# A minibinder on the strands of nitrogen regulatory protein P-II

A phenylalanine lay at the centre of the binding site on nitrogen regulatory protein P-II from Chloroflexota, where side chains from several strands of a 71-residue minibinder gathered around it. Every structure described here was predicted, and every judgement of binding was computed from those structures rather than measured.

Target sequence: MKLIIAIVKDEDNDAVSTGLTELGFRVTFIASTGGFLRSGRSTLLIGVEDDQVETALLVIRENCIKAPQEKEKRATIFVLKVDQFTQL

Starting binder sequence: EEYVRIKYDGKEIEEPKAKVVKDDDDKIVYLPGRNVKLKKGSRIEVKFGENIVLYIYDKNGKLLKEIEEEQ

In silico complex, binder last:
């Protein structure tokens, strides 16, 4: 089982969340913490079976808006191995 | 860039087999290593600065895993 931790722009959160939930993925939203003015990102948690990781990643990437003049990535995504994932 | 700093059980470990996939618009970090046991009451915190730092805690506030990645 894998846990996907997706850090996306706040403006992309609804599209990403909706795309994932429409495919039956459970999405947990967490508030970011930190004292820096570079907030404006949303962190999503998605527990997935190993064979669903690529599908979930595709949905995330398709629902993020590209910023053509900025070199900043649309999303930063971590994929972790987990024993189990329960509702946080 | 092929290494991610990981703090596990209070010790910092660099994992040389972390797979980092970059394309024009995304960064995907596949973290090998030990399974993380997430139960009800576990918390994940994200700190933004020069790097992104993820903190994973159990319900009692014990740090289970700390992951640092360049933005």
């Amino acid at each position: 089982m894998k846990l996907i931790i997706a850090i996306v722009k706040d403006e992309d959160n609804d599209a990403v969340s909706t795309g994932l939930t429409e495919l039956g993925f459970r999405v947990t939203f967490i508030a970011s913490t930190g004292g820096f003015l570079r907030s404006g990102r949303s962190t999503l948690l998605i527990g997935v079976e190993d064979d669903q990781v690529e599908t979930a990643l595709l949905v995330i990437r398709e629902n993020c808006i590209k910023a053509p003049q900025e070199k900043e990535k649309r999303a930063t995504i971590f994929v972790l191995k987990v024993d189990q994932f329960t509702q946080l | 860039e092929e290494y991610v700093r990981i703090k596990y059980d209070g010790k910092e470990i660099e994992e040389p087999k972390a797979k980092v996939v970059k394309d024009d618009d995304d960064k995907i970090v596949y973290l090998p290593g030990r399974n993380v046991k997430l139960k009800k009451g576990s918390r994940i915190e994200v700190k933004f600065g020069e790097n992104i730092v993820l903190y994973i805690y159990d319900k009692n506030g014990k740090l289970l895993k700390e992951i640092e990645e360049e933005q």

That residue was the target's Phe78. The binder's third strand paired with the target strand carrying it, through backbone hydrogen bonds to Ala75, Ile77 and Val79. Its fourth and fifth strands covered a neighbouring hydrophobic surface that included the target's Ile5, Ile7, Ile30 and Leu45. Each trial made one replacement in the best design so far, called the baseline, and was compared with it.

## The paired strand and the adjoining sheet

The first trial changed the binder's glycine 49 to isoleucine, at a loop position with no steady target contact. Predicted binding was far weaker, and the variant could not be placed reliably on the target. Glycine allows backbone angles that isoleucine resists, so the loop may have needed that freedom.

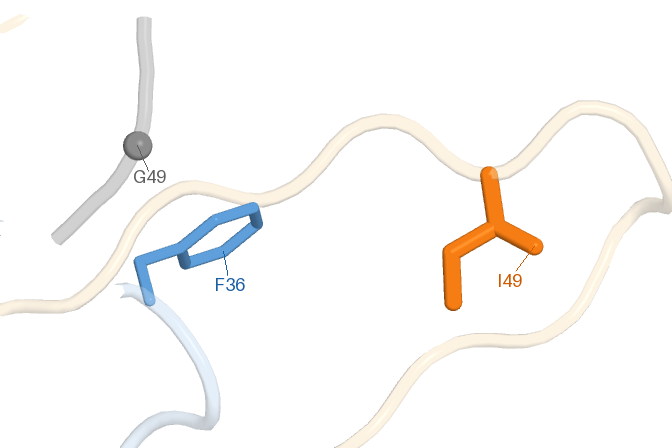
Glycine 49 to isoleucine, laid onto the earlier pose near target Phe36, with the old residue gray, the new one orange and the target blue. Here and below, any dashes link polar atoms that lie close in one sampled model; some don't hold up in repeat predictions, and the text doesn't count them.

In the third strand, the binder's lysine 27 was changed to isoleucine. The lysine's backbone had hydrogen-bonded to the target's Ala75 and Ile77. This variant ranked far worse, with no dependable bound arrangement. Isoleucine can make the same backbone bonds, so those contacts did not explain the loss.

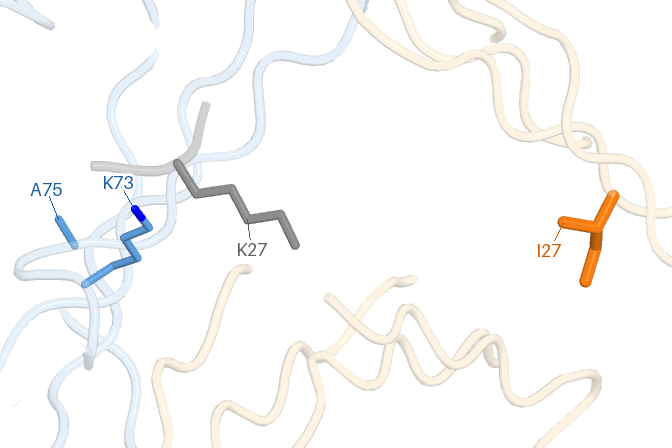
Lysine 27 to isoleucine, laid onto the earlier pose beside target Lys73 and Ala75.

Isoleucine 44 to leucine altered a fourth-strand binder residue that rested against the target's Ile30 and Leu45. The result was a poorer predicted binder whose position on the target was uncertain. Since the two side chains differ only in branching, shape probably mattered here as well as hydrophobicity.

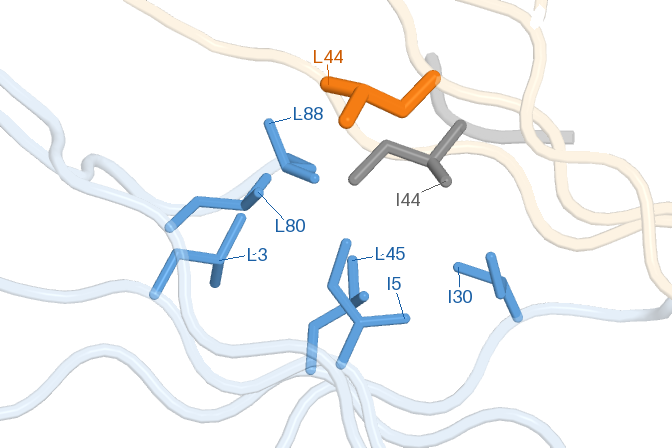
Isoleucine 44 to leucine, overlaid on the earlier pose among target Ile5, Ile30, Leu45 and Leu88.

The next replacement was aspartate 26 to phenylalanine, in the binder's third strand. The aspartate had lain against the target's Arg61 and formed salt bridges with it and Arg74. The modelled interaction became far stronger, and this variant became the baseline. The ring packed against the target's Arg61, Cys64 and Ala75, suggesting that covering this partly nonpolar patch was worth more than the charge pairs, which must compete with water.

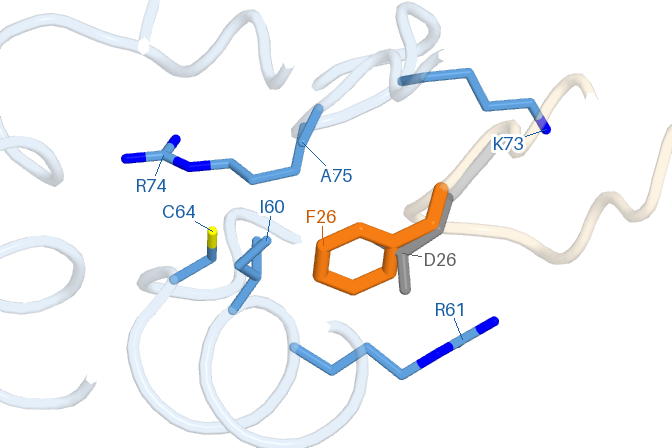
Aspartate 26 to phenylalanine, with target Arg61, Cys64, Arg74 and Ala75.

Arginine 34 to isoleucine changed a binder loop residue that only grazed the target's Lys81. The ranking stayed about the same, and arginine was retained. Ile34 made a backbone hydrogen bond to Lys81, but nearby binder residues lost packing, which may have offset it.

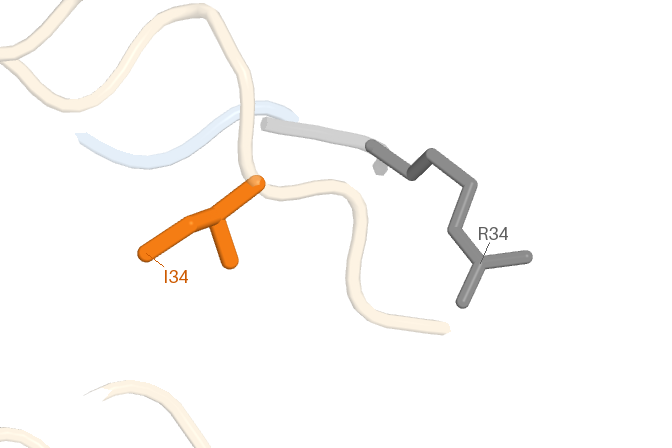
Arginine 34 to isoleucine, with the old binder laid onto the new pose and no target residue near enough to draw.

Another trial changed the binder's lysine 27 to valine. In this baseline, the lysine touched the target's Thr76 besides pairing with Ala75 and Ile77. The variant was predicted to bind worse. Valine kept the backbone bonds but leaned on the target's Lys73 instead of Thr76. Together with the isoleucine result, this suggested that a long, flexible, charged side chain suited the position better than a branched hydrophobic one.

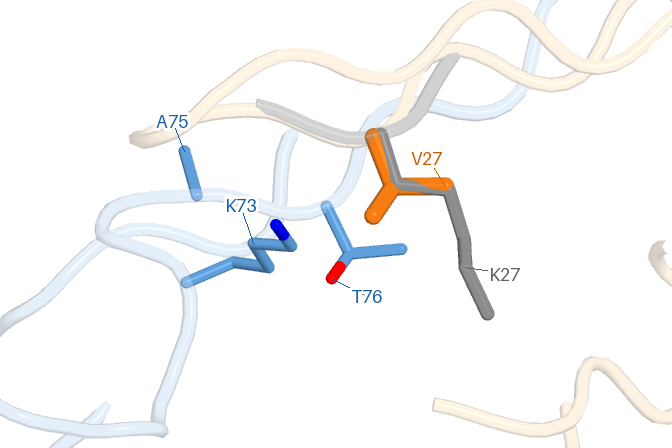
Lysine 27 to valine, beside target Lys73, Ala75 and Thr76.

## Around the target's Phe78

On the binder's sixth strand, glutamate 69 to lysine reversed the charge of a residue lying against the target's Phe78. Predicted binding was essentially unchanged, so the baseline stood. Lysine touched the same ring, and the sign of the charge apparently mattered little.

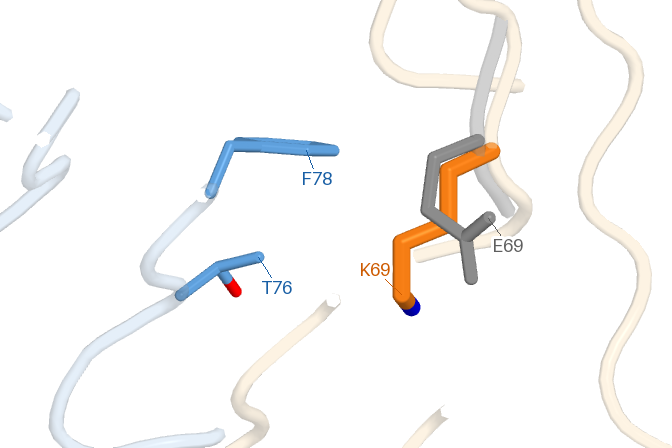
Glutamate 69 to lysine, near target Thr76 and Phe78.

Isoleucine 52 to lysine fell in the binder's fifth strand, where the isoleucine contacted the target's Ile7, Thr76 and Phe78. The design ranked far worse, and no convincing complex emerged. A likely cause was the cost of stripping water from a charged group to fit it among largely nonpolar neighbours.

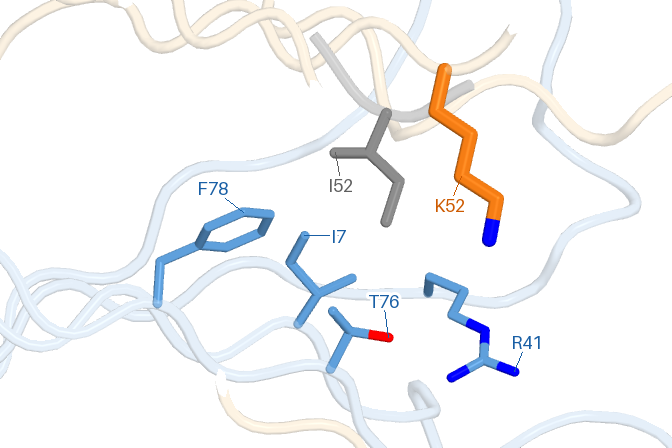
Isoleucine 52 to lysine, with target Ile7, Arg41, Thr76 and Phe78.

The binder's glutamate 69, still resting on the target's Phe78, was then changed to valine. Predicted binding was stronger, and the replacement was carried forward. Valine met the same ring, while the binder's Asp25 gained contact with the target's Lys66. As glutamate and lysine had ranked alike, the benefit plausibly came from a compact, uncharged side chain suited to both a strand and an aromatic neighbour.

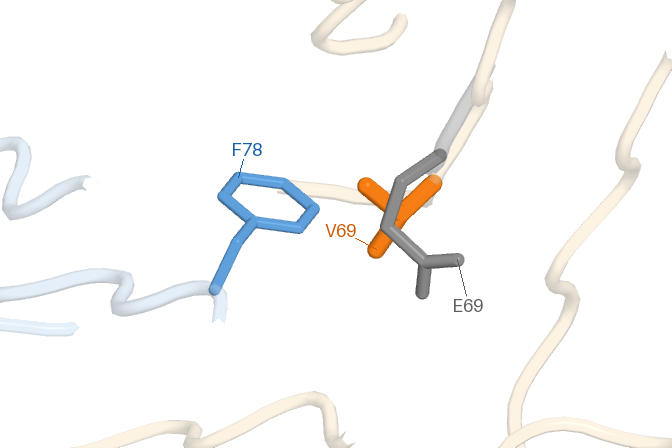
Glutamate 69 to valine, against target Phe78.

## Between the target's helix and Arg41

Tyrosine 30 to serine shortened a third-strand binder residue that hydrogen-bonded to Glu54 in the target's helix and lay against its Val79. The modelled interaction got weaker. Serine lost the hydrogen bond and scarcely reached Val79, so a hydroxyl alone seemed insufficient without the ring's length and surface.

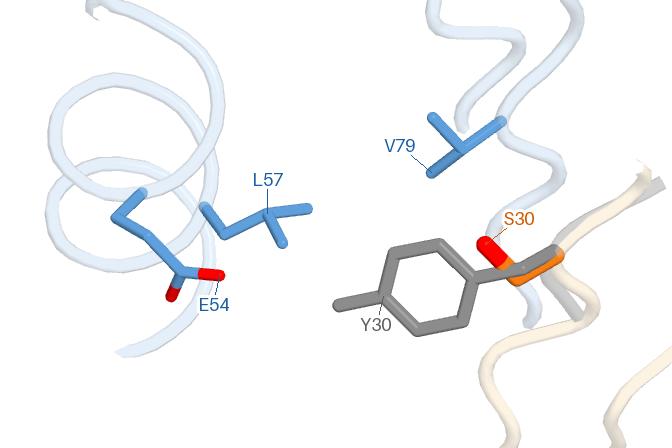
Tyrosine 30 to serine, with target Glu54, Leu57 and Val79.

At the binder's C-terminus, glutamine 71 to leucine replaced a hydrogen-bond partner of the target's Arg41. This made a poorer predicted binder. Leucine merely brushed the target's Glu72, apparently giving up a polar contact without finding a hydrophobic surface in return.

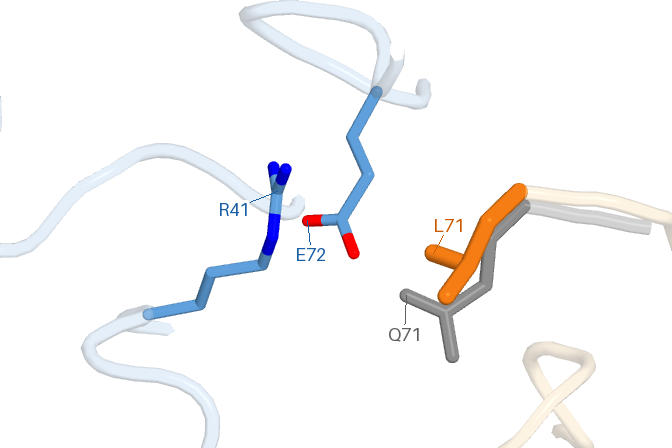
Glutamine 71 to leucine, near target Arg41 and Glu72.

Valine 46 to tryptophan enlarged a residue in the binder's fourth strand that sat against the target's Thr43. The variant ranked worse. Tryptophan reached the target's Ile7, Thr33 and Arg41 and hydrogen-bonded to Thr43. However, the binder's Ile52 lost contact with target Ile7, and its Ile44 shifted from target Ile30 to Ile5. The large ring probably made its contacts at its neighbours' expense.

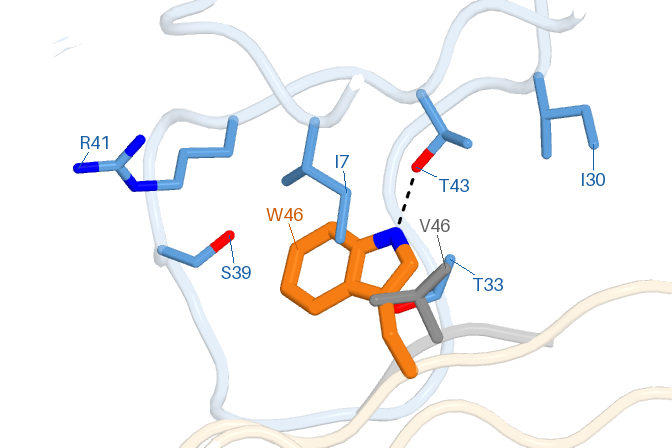
Valine 46 to tryptophan, among target Ile7, Thr33, Arg41 and Thr43.

In the binder's third strand, valine 29 was changed to tryptophan. Valine had touched the target's Phe78 and made backbone bonds to Ile77 and Val79. The variant was predicted to bind about equally well and was not adopted. Tryptophan preserved all those contacts, suggesting room for bulk here but little reward for it.

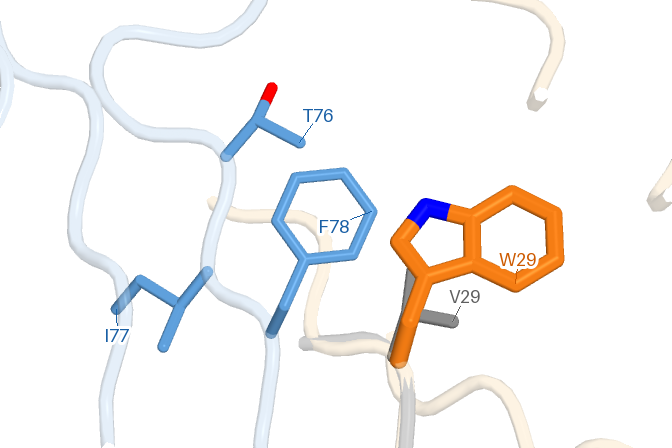
Valine 29 to tryptophan, alongside target Thr76, Ile77 and Phe78.

Phenylalanine 48 to valine removed a ring from the binder's fourth strand that had contacted the target's Ile7, Ser39 and Arg41. The design was a better predicted binder and became the baseline. Valine stayed against Ser39 and Arg41 but no longer reached Ile7. The contacts did not explain the gain, although valine's preference for strands may have contributed.

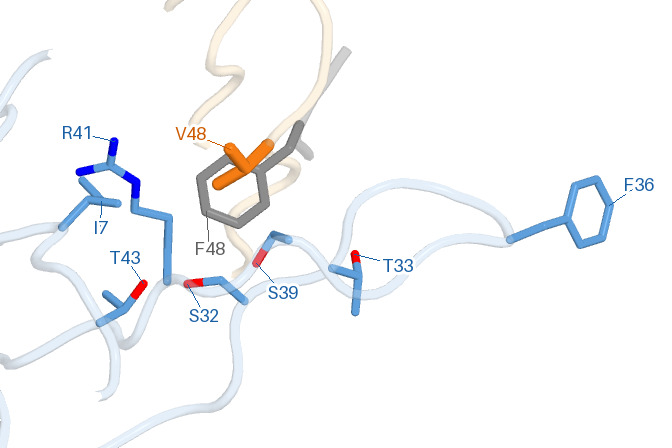
Phenylalanine 48 to valine, with target Ile7, Thr33, Ser39 and Arg41.

## The binder's loops and sixth strand

Aspartate 25 to leucine altered a binder loop residue whose backbone bonded to the target's Arg74. The ranking hardly moved, and aspartate stayed. Leucine kept that bond, added another to the target's Ala75, and lay along Lys66 and Arg74. Contact with such flexible side chains may have been worth little.

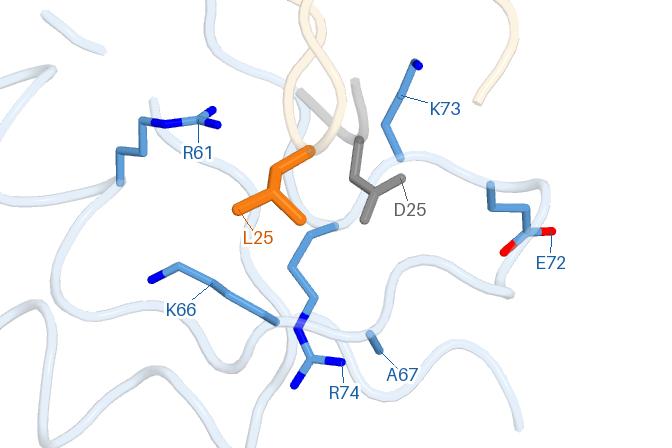
Aspartate 25 to leucine, near target Lys66, Lys73 and Arg74.

In another binder loop, serine 42 to lysine changed a residue in only glancing contact with the target's Leu88. Predicted binding was far weaker. Lysine made equally little contact, while the binder's Asn35 lost a hydrogen bond to target Val82 and its Val36 lost packing against target Leu80. The loop may have been disturbed, but the contacts left the size of the loss unexplained.

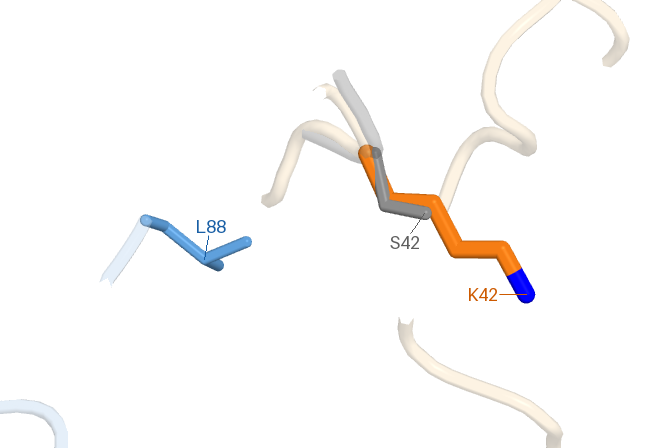
Serine 42 to lysine, beside target Leu88.

Isoleucine 67 to valine trimmed a sixth-strand binder residue that touched the target's Phe78. The modelled interaction got stronger, and valine joined the baseline. It met the same ring, with no contact changes elsewhere to account for the gain. The shorter side chain perhaps fitted more easily among the others gathered there.

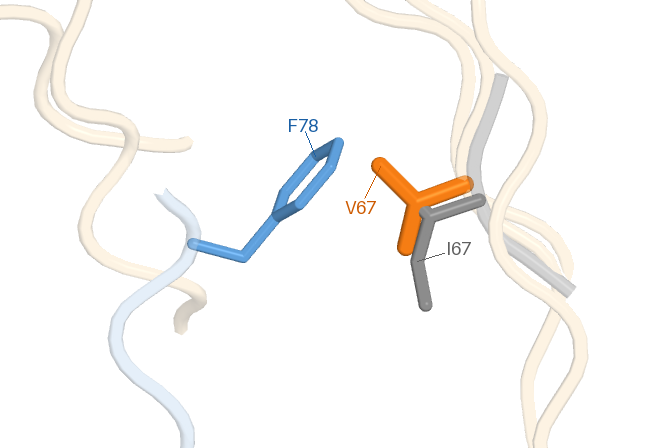
Isoleucine 67 to valine, against target Phe78.

The binder's asparagine 35 was changed to proline. This loop residue had lain along the target's Lys81, Val82 and Asp83, hydrogen-bonding to Asp83 and the backbone of Val82. Predicted binding remained about the same, leaving the baseline in place. Proline kept the packing without the hydrogen bonds, so either those bonds added little or a stiffer loop compensated.

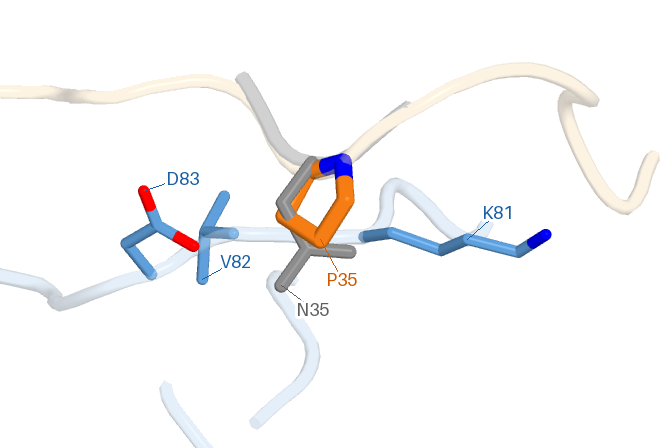
Asparagine 35 to proline, with target Lys81, Val82 and Asp83.

Aspartate 23 to glutamate lengthened a binder loop residue that formed a salt bridge with the target's Arg61 and a backbone hydrogen bond to its Lys73. The variant ranked worse. The salt bridge survived, but the Lys73 bond disappeared, as did hydrogen bonds from the binder's Tyr30 and Gln71. Accommodating the longer side chain may have shifted the binder slightly.

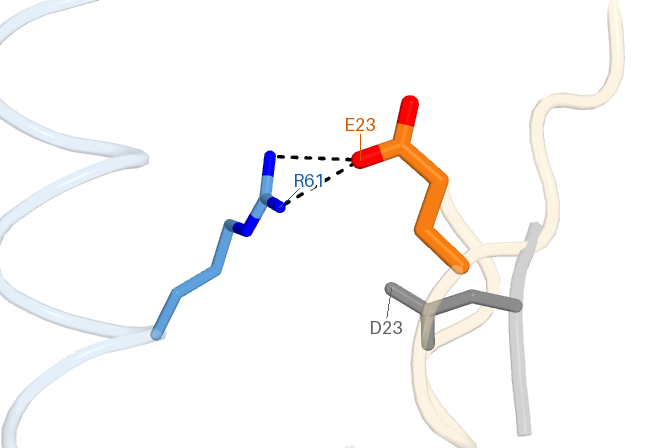
Aspartate 23 to glutamate, beside target Arg61.

## The whole interface

The best design carried aspartate 26 to phenylalanine, phenylalanine 48 to valine, isoleucine 67 to valine and glutamate 69 to valine. It ranked far better than the start, and its interface was predicted with confidence.

Final binder sequence: EEYVRIKYDGKEIEEPKAKVVKDDDFKIVYLPGRNVKLKKGSRIEVKVGENIVLYIYDKNGKLLKEVEVEQ

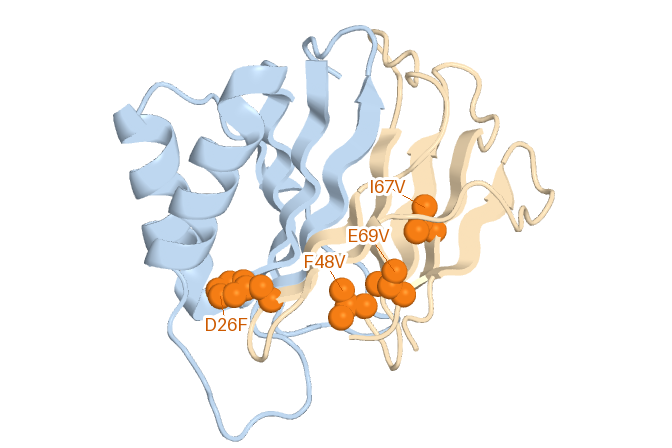
The final complex, with the target pale blue, the binder pale orange and the side chains that differ from the start as orange spheres.

The predictions favored a binder that paired its backbone with the target's Ala75, Ile77 and Val79 through positions 27 to 31, and covered the adjoining sheet with nonpolar side chains. The largest gain came from phenylalanine at binder position 26, against the target's Arg61, Cys64 and Ala75. Around the target's Phe78, the preferred binder residues were isoleucine at 52 and compact valines at 67 and 69. Along the fourth strand, they were isoleucine at 44 and valine at 46 and 48. At the rim, the models favored keeping the binder's Asp23, Tyr30 and Gln71, which reached the target's Arg61, Glu54 and Arg41 respectively.

The same predictions argued against lysine at binder positions 42 and 52, isoleucine or valine at 27, isoleucine in place of Gly49, and large rings at 46 and 48. Positions 25, 29, 34 and 35 tolerated the replacements tried without benefiting. Overall, predicted binding appeared to depend more on how well each side chain fitted its place than on how much of the target it touched.